Target, MafI family immunity protein from Kribbella amoyensis: MWWRKRTGSARTPGRVDKVGWDDLLGRLRAVVLDVEASLAPERVQTIWELIDVGEPGIALELLCANLDDLEIEISSSTFTAIKAAGLTMQVDPSYWEVLQVAER
Starting nanobody, numbered sequentially along the chain: QVQLVESGGGLVQAGGSLRLSCVVSGSISSIYLMGWYRQAPGKQRELVAAIYHTGILAYVDSVKGRFTISKDNAKKTVYLQMNSLKPEDTADYFCNLINIRKVSDDVWGQGTQVTVSS

Predicted complex (target, then binder):
């Protein structure tokens, strides 16, 4: 994944790159905290472990897939955070485009 | 329809090595996460190492540098090479396959016991 030291780009990760990465991880963790009660505990644990080992893109894919499978309705703010994280990590938009979003 | 068969567990002295194998039968989705999980007595099952369908590898910190996950696509087999084993590695080891596009279809193997004596 590009945030995990892409070939040729990670040699000089400016403060912006580190700050952007930490911000992304913080936002992703906040999304997981918001929806974890709706997911199976073992799935939640796997998602957390993927984030912790430096694979937040795969974690986001798995998170979205579980929300979709269980037809979990999420807030518009959570959807916006998922979309922003996914765009930054270049995750296929189809993962979040199918999610059920509360109208309020 | 997809089945996972693990092998390679056993009793080994601290500092030793084991190689676990997970043979996949049936059709595998093009978008998947395969991995090894372990469960020690009285603990929750935890990720050890994973391989994403693109070839990305992930390891938890406690096994980095000691364990290596790999795959042989021709044999439809995922391996876990475990070196420098410690008593803390004692657990049941499970192979898992997640179809990321349809997570309800995830599959677990039956587990293989690894016991590391001091």
């Amino acid at each position: 994944m590009w945030w995990r030291k892409r070939t040729g780009s990670a040699r000089t990760p400016g403060r912006v790159d580190k700050v952007g990465w930490d911000d992304l991880l913080g936002r992703l963790r906040a999304v997981v905290l918001d929806v974890e009660a709706s997911l199976a505990p073992e799935r939640v644990q796997t998602i957390w472990e993927l984030i912790d080992v430096g694979e937040p893109g795969i974690a986001l894919e798995l998170l979205c897939a579980n929300l979709d499978d269980l037809e979990i309705e999420i807030s518009s703010s959570t959807f916006t955070a998922i979309k922003a994280a996914g765009l930054t990590m270049q995750v296929d938009p189809s993962y979040w485009e199918v999610l059920q979003v509360a109208e309020r | 329809q997809v089945q996972l068969v693990e092998s390679g567990g056993g009793l080994v002295q601290a500092g030793g090595s084991l190689r676990l194998s997970c043979v996949v039968s049936g059709s595998i989705s093009s978008i998947y996460l395969m991995g090894w999980y372990r469960q020690a007595p009285g603990k929750q099952r935890e990720l050890v190492a994973a391989i994403y369908h693109t070839g990305i590898l992930a390891y938890v910190d406690s096994v980095k540098g000691r364990f290596t996950i790999s795959k042989d696509n021709a044999k439809k087999t995922v391996y876990l090479q475990m070196n420098s084993l410690k008593p803390e590695d004692t657990a049941d080891y499970f192979c898992n396959l997640i179809n990321i596009r349809k997570v309800s279809d995830d599959v677990w193997g039956q587990g293989t016991q690894v016991t590391v004596s001091s």
Every structure and binding effect described here is a computational prediction; no experimental measurements were used.

## Design 1: Y52F

What happens when Y52, in the binder's CDR2, becomes phenylalanine, which keeps the ring but has no hydroxyl?

Prediction: Y52F is expected to reduce affinity greatly, so the starting nanobody remains the parent sequence. There, Y52 packs against the target's I58 and hydrogen-bonds to its E61. With F52 the model can no longer place the binder with confidence, so no new contacts can be read. Since only the hydroxyl is removed, the lost polar contact with E61 is the likely reason.

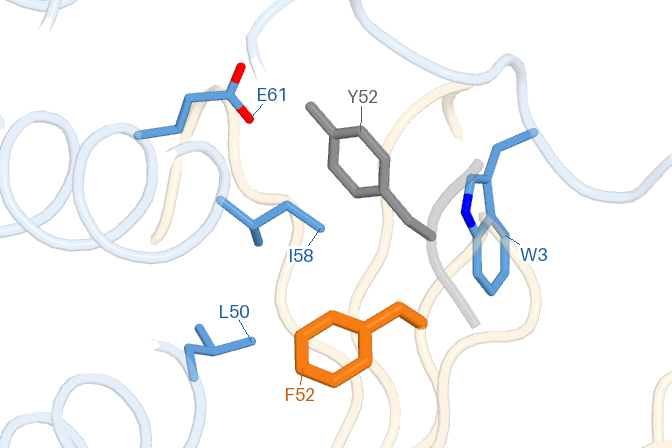
Close-up of Y52F, with the old side chain gray, the new one orange, and the target's W3, L50, I58 and E61 blue. The close-ups each come from a single predicted structure, whose polar contacts are dashed; the text goes by what most predictions agree on, which may be fewer bonds.

## Design 2: L33A and R101M

Two substitutions arrive together: L33A in CDR1 trims a greasy side chain, and R101M in CDR3 swaps a positive charge for a neutral chain. How does the pair fare?

Prediction: the double substitution is much less likely to bind, by the model, and the parent sequence stays unchanged. L33 packs on the target's L50 and I58. R101 forms a salt bridge with the target's D92, hydrogen-bonds to S94 and packs on Y95. No reliable pose remains to show what replaces these contacts. Lost hydrophobic bulk and lost charge may both matter, but the design cannot divide the blame.

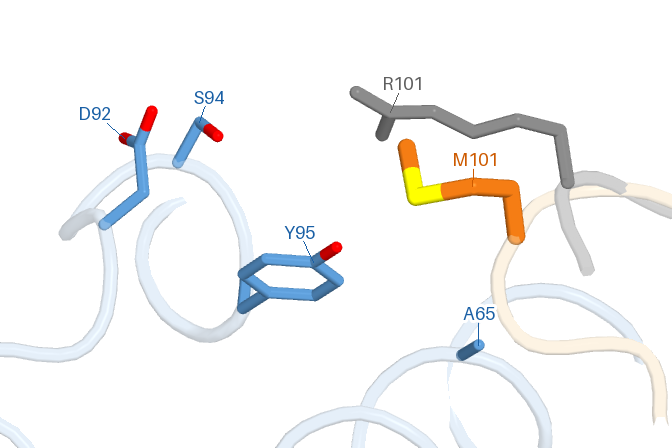
Close-up of R101M, with the target's A65, D92, S94 and Y95.

## Design 3: I98Y

I98 sits in CDR3. Can this position take a larger, aromatic side chain with a hydroxyl?

Prediction: I98Y is expected to cause a large loss of affinity, and isoleucine is retained. In the parent sequence, I98 packs on the target's L62, a contact between two hydrophobic side chains. The tyrosine version yields no dependable placement. Its extra size may be hard to accommodate here, though without a trusted pose that remains an inference.

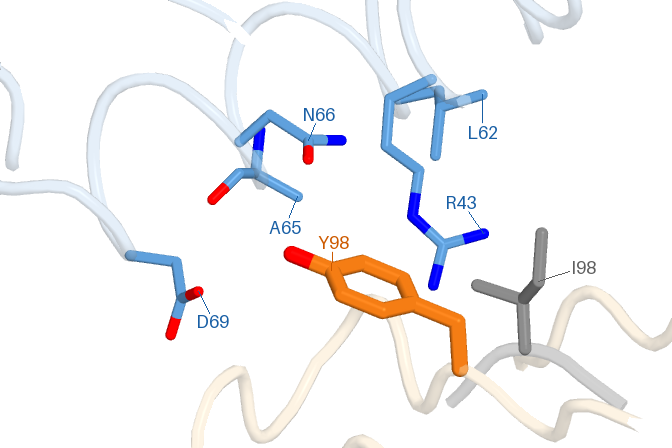
Close-up of I98Y, with the target's R43, L62, A65, N66 and D69.

## Design 4: Y52W and D106W

Now tryptophan enters twice, replacing Y52 in CDR2 and the acidic D106 in CDR3. Does more aromatic surface help?

Prediction: by the model, this pair is far less likely to bind than the parent sequence, which carries on as before. W52 still packs on the target's I58, but the hydrogen bond to E61 is gone. W106 packs on the target's E42 and R43, whereas D106 both packs on R43 and forms a salt bridge with it. The binder also shifts on the target. Tryptophan cannot replace aspartate's negative charge, a plausible part of the loss, but the two substitutions are not separated.

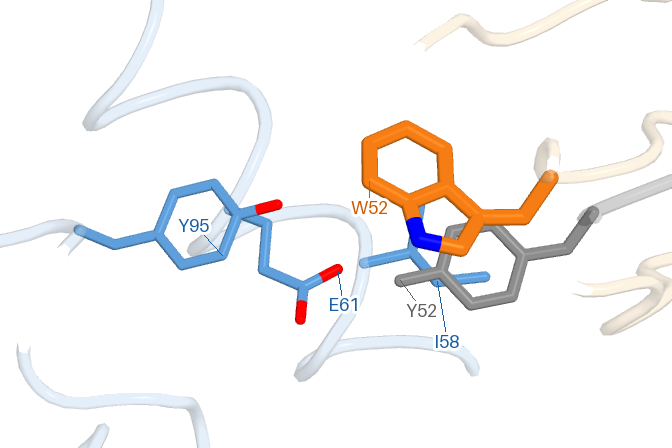
Close-up of Y52W, with the target's I58, E61 and Y95.

## Design 5: Y52S

Serine keeps a hydroxyl but discards the ring. Is a hydroxyl at position 52 enough?

Prediction: a large drop in affinity is expected with Y52S, and Y52 stays in the parent sequence. The tyrosine's packing on the target's I58 shrinks to a marginal touch, and its hydrogen bond to E61 disappears. Serine is probably too small to cover I58 as the ring does.

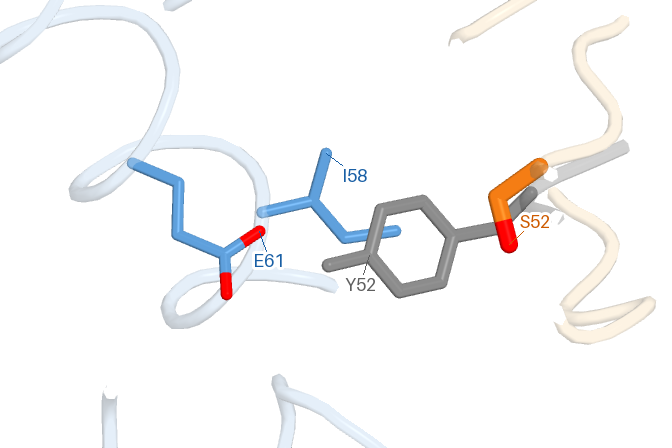
Close-up of Y52S, with the target's I58 and E61.

## Design 6: Y52T

Threonine also has a hydroxyl, plus a methyl group that serine lacks. What does that extra carbon do at position 52?

Prediction: Y52T is much less likely to bind, by the model, so the substitution is not carried forward. T52 does pack on the target's I58, but makes no hydrogen bond to E61, and the whole pose moves. The binder's L47 exchanges its backbone hydrogen bond to the target's E49 for one to Q45, I100 loses its packing on Y95, and V103 loses its backbone hydrogen bond to R43. Contact with I58 alone seems insufficient to hold the parent arrangement.

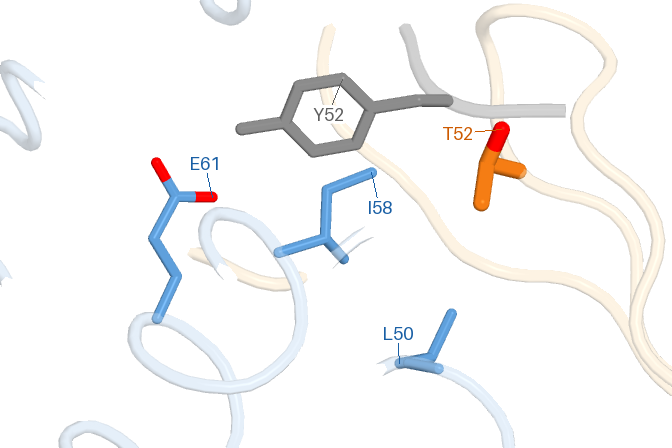
Close-up of Y52T, with the target's L50, I58 and E61.

## Design 7: S104R

S104 lies in CDR3. What might a long, positively charged side chain do in place of this small polar one?

Prediction: S104R is expected to enhance affinity, and R104 joins the parent sequence. S104 makes only slight contact with the target's R43 and D69. R104 packs on D69 and forms a salt bridge with it. The attraction between opposite charges is a reasonable explanation for the gain.

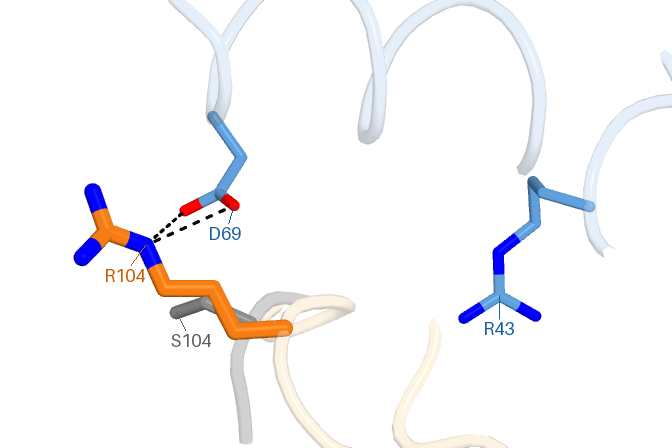
Close-up of S104R, with the target's R43 and D69.

## Design 8: L33D

Back in CDR1, but now with R104 in place: what if L33 becomes a negatively charged aspartate?

Prediction: affinity is expected to fall steeply with L33D, and the parent sequence keeps its leucine. L33 packs on the target's L50, one hydrophobic side chain against another. The aspartate version gives no pose the model trusts. A charged group is a poor partner for leucine, which probably accounts for the loss.

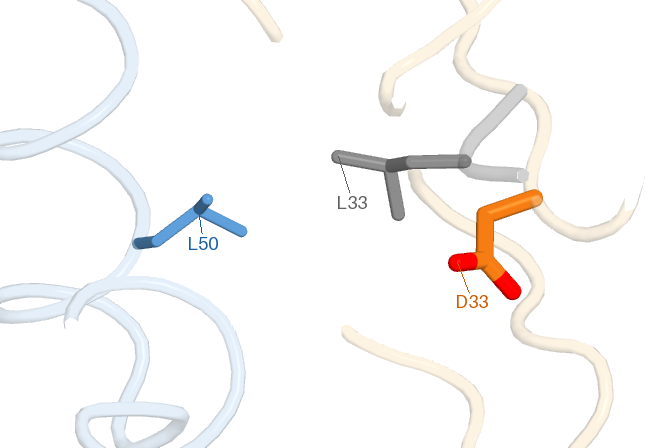
Close-up of L33D, laid onto the earlier design's pose, with the target's L50.

## Design 9: L33I and R104I

Isoleucine replaces both L33 in CDR1 and R104 in CDR3. One change is subtle and the other removes a charge. What does the model make of them together?

Prediction: the pair is far less likely to bind, by the model, and neither substitution is kept. The parent sequence has L33 packed on the target's L50 and R104 paired with D69; neither contact can be confirmed in the variant, whose placement is uncertain. Isoleucine cannot form R104's salt bridge, which may contribute. Whether L33I alone would be tolerated is unknown.

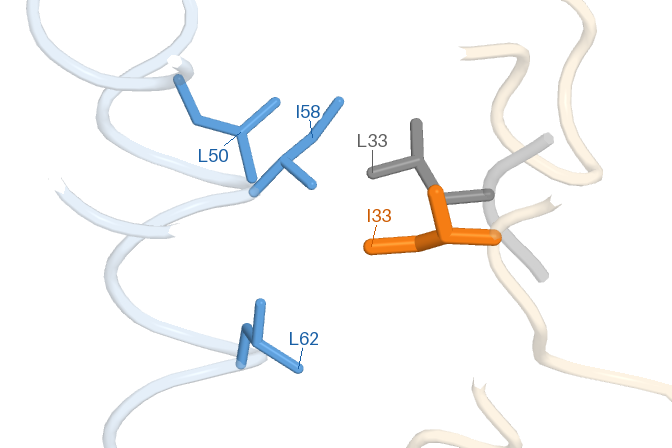
Close-up of L33I, with the target's L50, I58 and L62.

## Design 10: Y52V

What if position 52 carries valine, a compact and purely hydrophobic side chain?

Prediction: Y52V is expected to reduce affinity greatly, leaving the parent sequence as it was. V52 packs on the target's I58 but cannot hydrogen-bond to E61 through its side chain. The pose shifts too. L33 now packs on the target's T46, and Y37 packs on E42 and hydrogen-bonds to T46, while the backbone hydrogen bonds from R45 to Q45, L47 to E49 and V103 to R43 are lost. The new contacts do not appear to compensate.

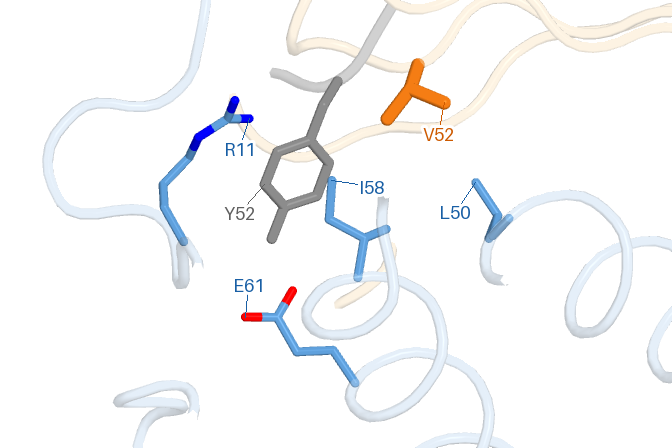
Close-up of Y52V, with the target's R11, L50, I58 and E61.

## Design 11: Y52V and R101M

The same valine now comes with R101M in CDR3. Does the combination behave differently?

Prediction: this double substitution is also much less likely to bind than the parent sequence, by the model, and is set aside. The parent contacts at stake are Y52 with the target's I58 and E61, and R101 with D92, S94 and Y95. This time no confident arrangement emerges. Y52V alone already carries a large predicted penalty, so the design says little about R101M by itself.

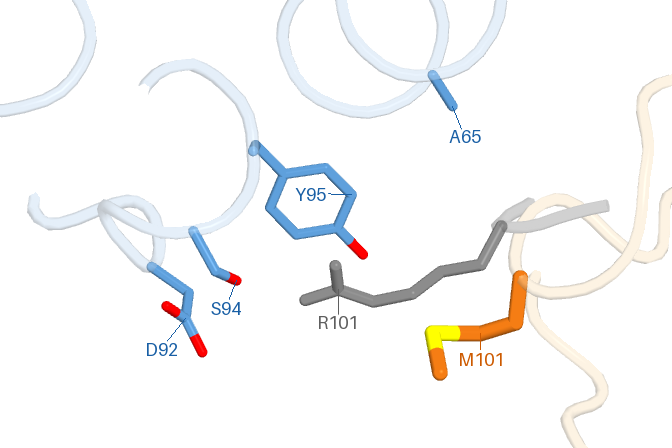
Close-up of R101M, laid onto the earlier design's pose, with the target's A65, D92, S94 and Y95.

## Design 12: Y52R

Arginine is long, polar and positively charged. Could it serve at position 52?

Prediction: a large loss of affinity is expected with Y52R, and tyrosine remains. Yet R52 packs on the target's I58 and gains a salt bridge with E61, and L33 regains packing on I58. Against that, I56 loses its packing on the target's E55, and A58 its packing on V53. Those losses elsewhere in CDR2 may matter, but the contacts do not fully explain so large a penalty.

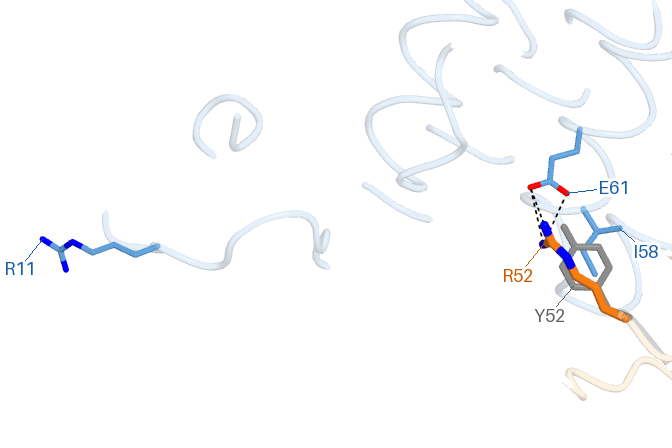
Close-up of Y52R, with the target's R11, I58 and E61.

## Design 13: R101I and R104N

Two CDR3 arginines become uncharged side chains. How does the interface respond to R101I and R104N together?

Prediction: the model rates this pair far less likely to bind, so both arginines stay. I101 only grazes the target's A65 and D69, losing R101's contacts with D92, S94 and Y95. N104 lightly touches R43, without R104's salt bridge to D69. The pose shifts, and V103 gains a backbone hydrogen bond to D69 and packing on L70, while I100 loses packing on E61. Removing two positive charges that face acidic residues plausibly hurts, though their shares are unknown.

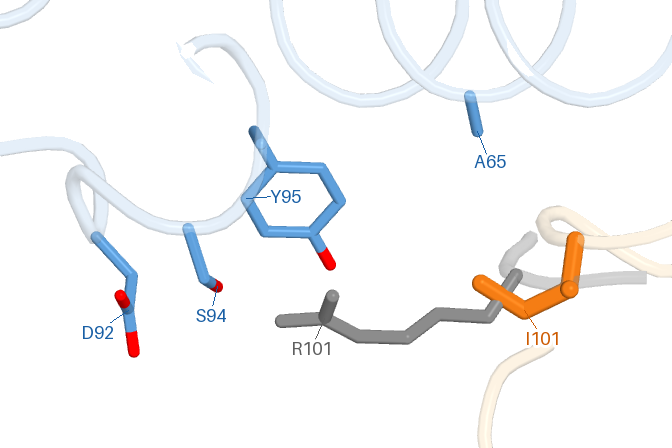
Close-up of R101I, with the target's A65, D92, S94 and Y95.

## Design 14: I98D

Position 98 returns, this time with a small, negatively charged side chain. What does aspartate do there?

Prediction: I98D is expected to reduce affinity greatly, and I98 is kept. In the current parent sequence, I98 makes only light contact with the target's R43, T46 and L62. The aspartate variant has no reliable pose. Charge beside L62 is unfavorable, but R43 could attract it, so the contacts leave this result largely unexplained.

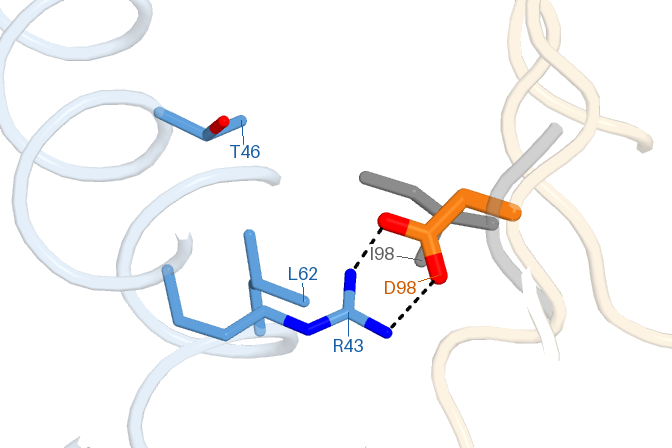
Close-up of I98D, with the target's R43, T46 and L62.

## Design 15: V103T

In CDR3, V103 becomes threonine, similar in size but more polar. Does the interface notice?

Prediction: V103T is less likely to bind, by the model, a clear loss but not one of the largest, and valine stays for now. The backbone hydrogen bond to the target's R43 survives, as does packing on A65. Packing on N66 and D69 does not. The reduced contact fits the lower prediction.

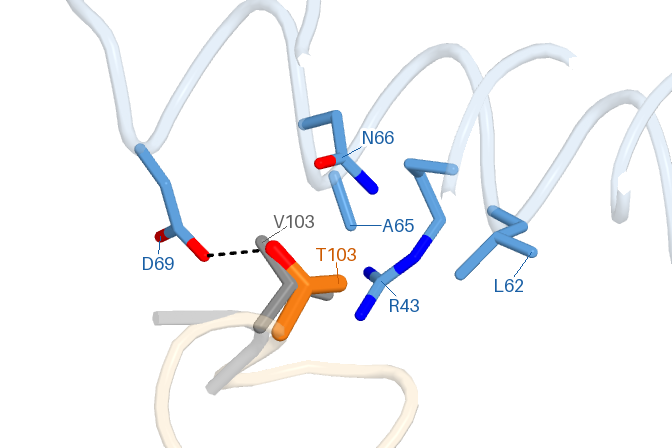
Close-up of V103T, with the target's R43, L62, A65, N66 and D69.

## Design 16: V103A

Alanine at the same position is smaller than valine and still nonpolar. What follows from trimming the side chain?

Prediction: V103A is expected to enhance affinity, and A103 enters the parent sequence beside R104. Its backbone hydrogen-bonds to the target's R43 and D69, and it packs on N66, D69 and L70, giving up A65. Y52 also gains packing on E61, I56 on I58, and I100 a backbone hydrogen bond to N66. There are costs: I100's packing on E61, R101's hydrogen bond to S94 and R104's salt bridge with D69 all vanish. Alanine's small size may permit the closer fit around position 103.

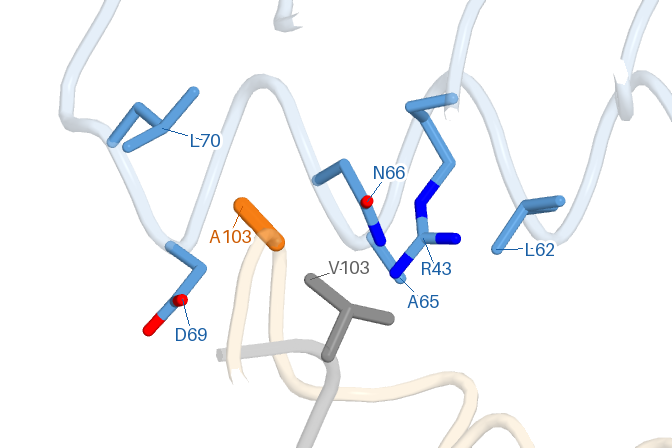
Close-up of V103A, with the target's R43, L62, A65, N66, D69 and L70.

## Design 17: L57E and I100V

L57E puts a negative charge in CDR2, while I100V trims one carbon from a hydrophobic side chain in CDR3. What is their joint effect?

Prediction: together they are more likely to bind, by the model, and both E57 and V100 are carried forward. V100 preserves I100's packing on the target's L62 and its backbone hydrogen bond to N66. E57, like L57, scarcely meets E55. Elsewhere, Y37 gains a hydrogen bond to the target's E49, while L47 loses its backbone hydrogen bond to E49 and R101 its packing on Y95. These contacts do not clearly explain the gain, and neither substitution can claim it alone.

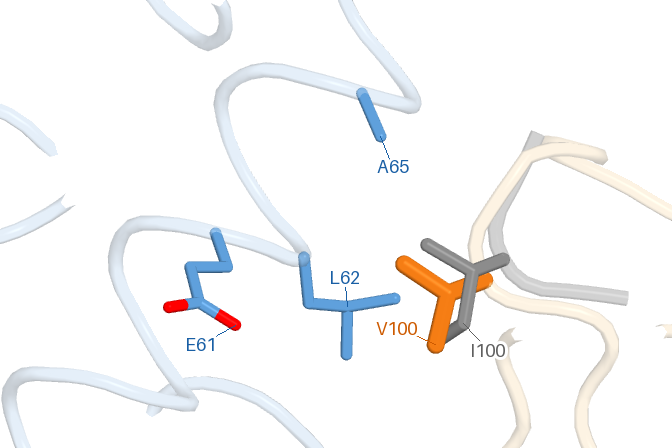
Close-up of I100V, with the target's E61, L62 and A65.

## Design 18: Y52L

Leucine offers position 52 more hydrophobic bulk than valine, but no ring or hydroxyl. Is that a workable exchange?

Prediction: affinity is expected to drop greatly with Y52L, so the parent sequence stands. Its Y52 packs on the target's I58 and E61 and hydrogen-bonds to E61. The leucine variant cannot be placed with confidence. Leucine's side chain cannot make that hydrogen bond, a likely contributor to the loss.

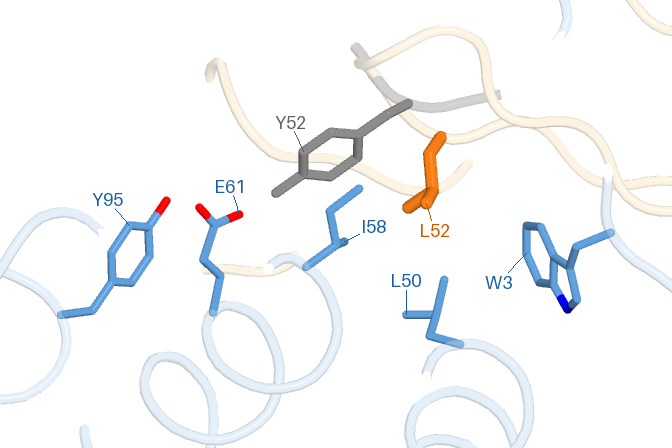
Close-up of Y52L, with the target's W3, L50, I58, E61 and Y95.

## The overall best

The best design is the parent sequence carrying S104R, V103A, L57E and I100V. By the model, it is much more likely to bind than the starting nanobody.

Final sequence: QVQLVESGGGLVQAGGSLRLSCVVSGSISSIYLMGWYRQAPGKQRELVAAIYHTGIEAYVDSVKGRFTISKDNAKKTVYLQMNSLKPEDTADYFCNLINVRKARDDVWGQGTQVTVSS

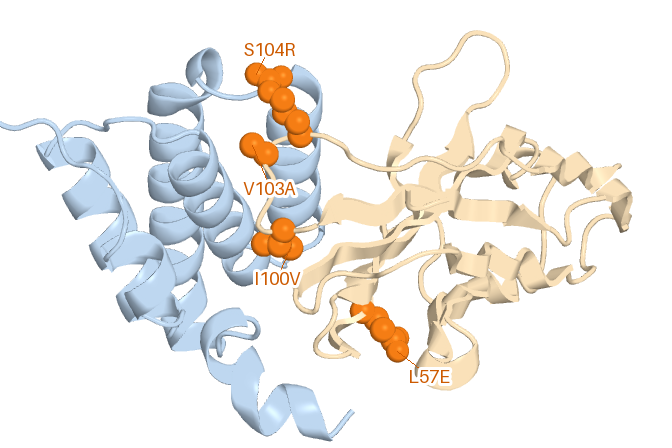
The whole final complex, with the target pale blue, the binder pale orange, and the side chains that differ from the start shown as orange spheres.

## What this target wants from a binder

The predictions favor tyrosine at position 52 most clearly. It combines packing on the target's I58 with a hydrogen bond to E61. Phenylalanine, serine, threonine, valine, arginine and leucine each fare much worse alone, as does tryptophan alongside D106W. Neither bulk, a hydroxyl nor a positive charge suffices by itself.

Around it, the predictions favor hydrophobic side chains. L33 packs on the target's L50, and aspartate there is strongly disfavored; alanine and isoleucine were tried only in company. I56 and A58 cover the target's E55, I58 and V53. At position 98, keep isoleucine: both tyrosine and aspartate are predicted to be poor.

In CDR3, position 103 favors small, nonpolar alanine over valine, and valine over threonine. Its neighbor V100 meets the target's L62 and N66, but its benefit over isoleucine remains tied to L57E.

Charge needs more caution. R104 improves on serine when introduced, apparently through the target's D69, yet that salt bridge is absent from the final pose. R101 initially engages D92, but its replacements were never tested alone, and it has no notable contact in the final interface. D106 pairs with the target's R43 and is worth keeping, although its replacement was tested only with Y52W.

Above all, avoid disturbing Y52, placing an acid at position 33, or assuming that one new contact outweighs a shift in the whole pose.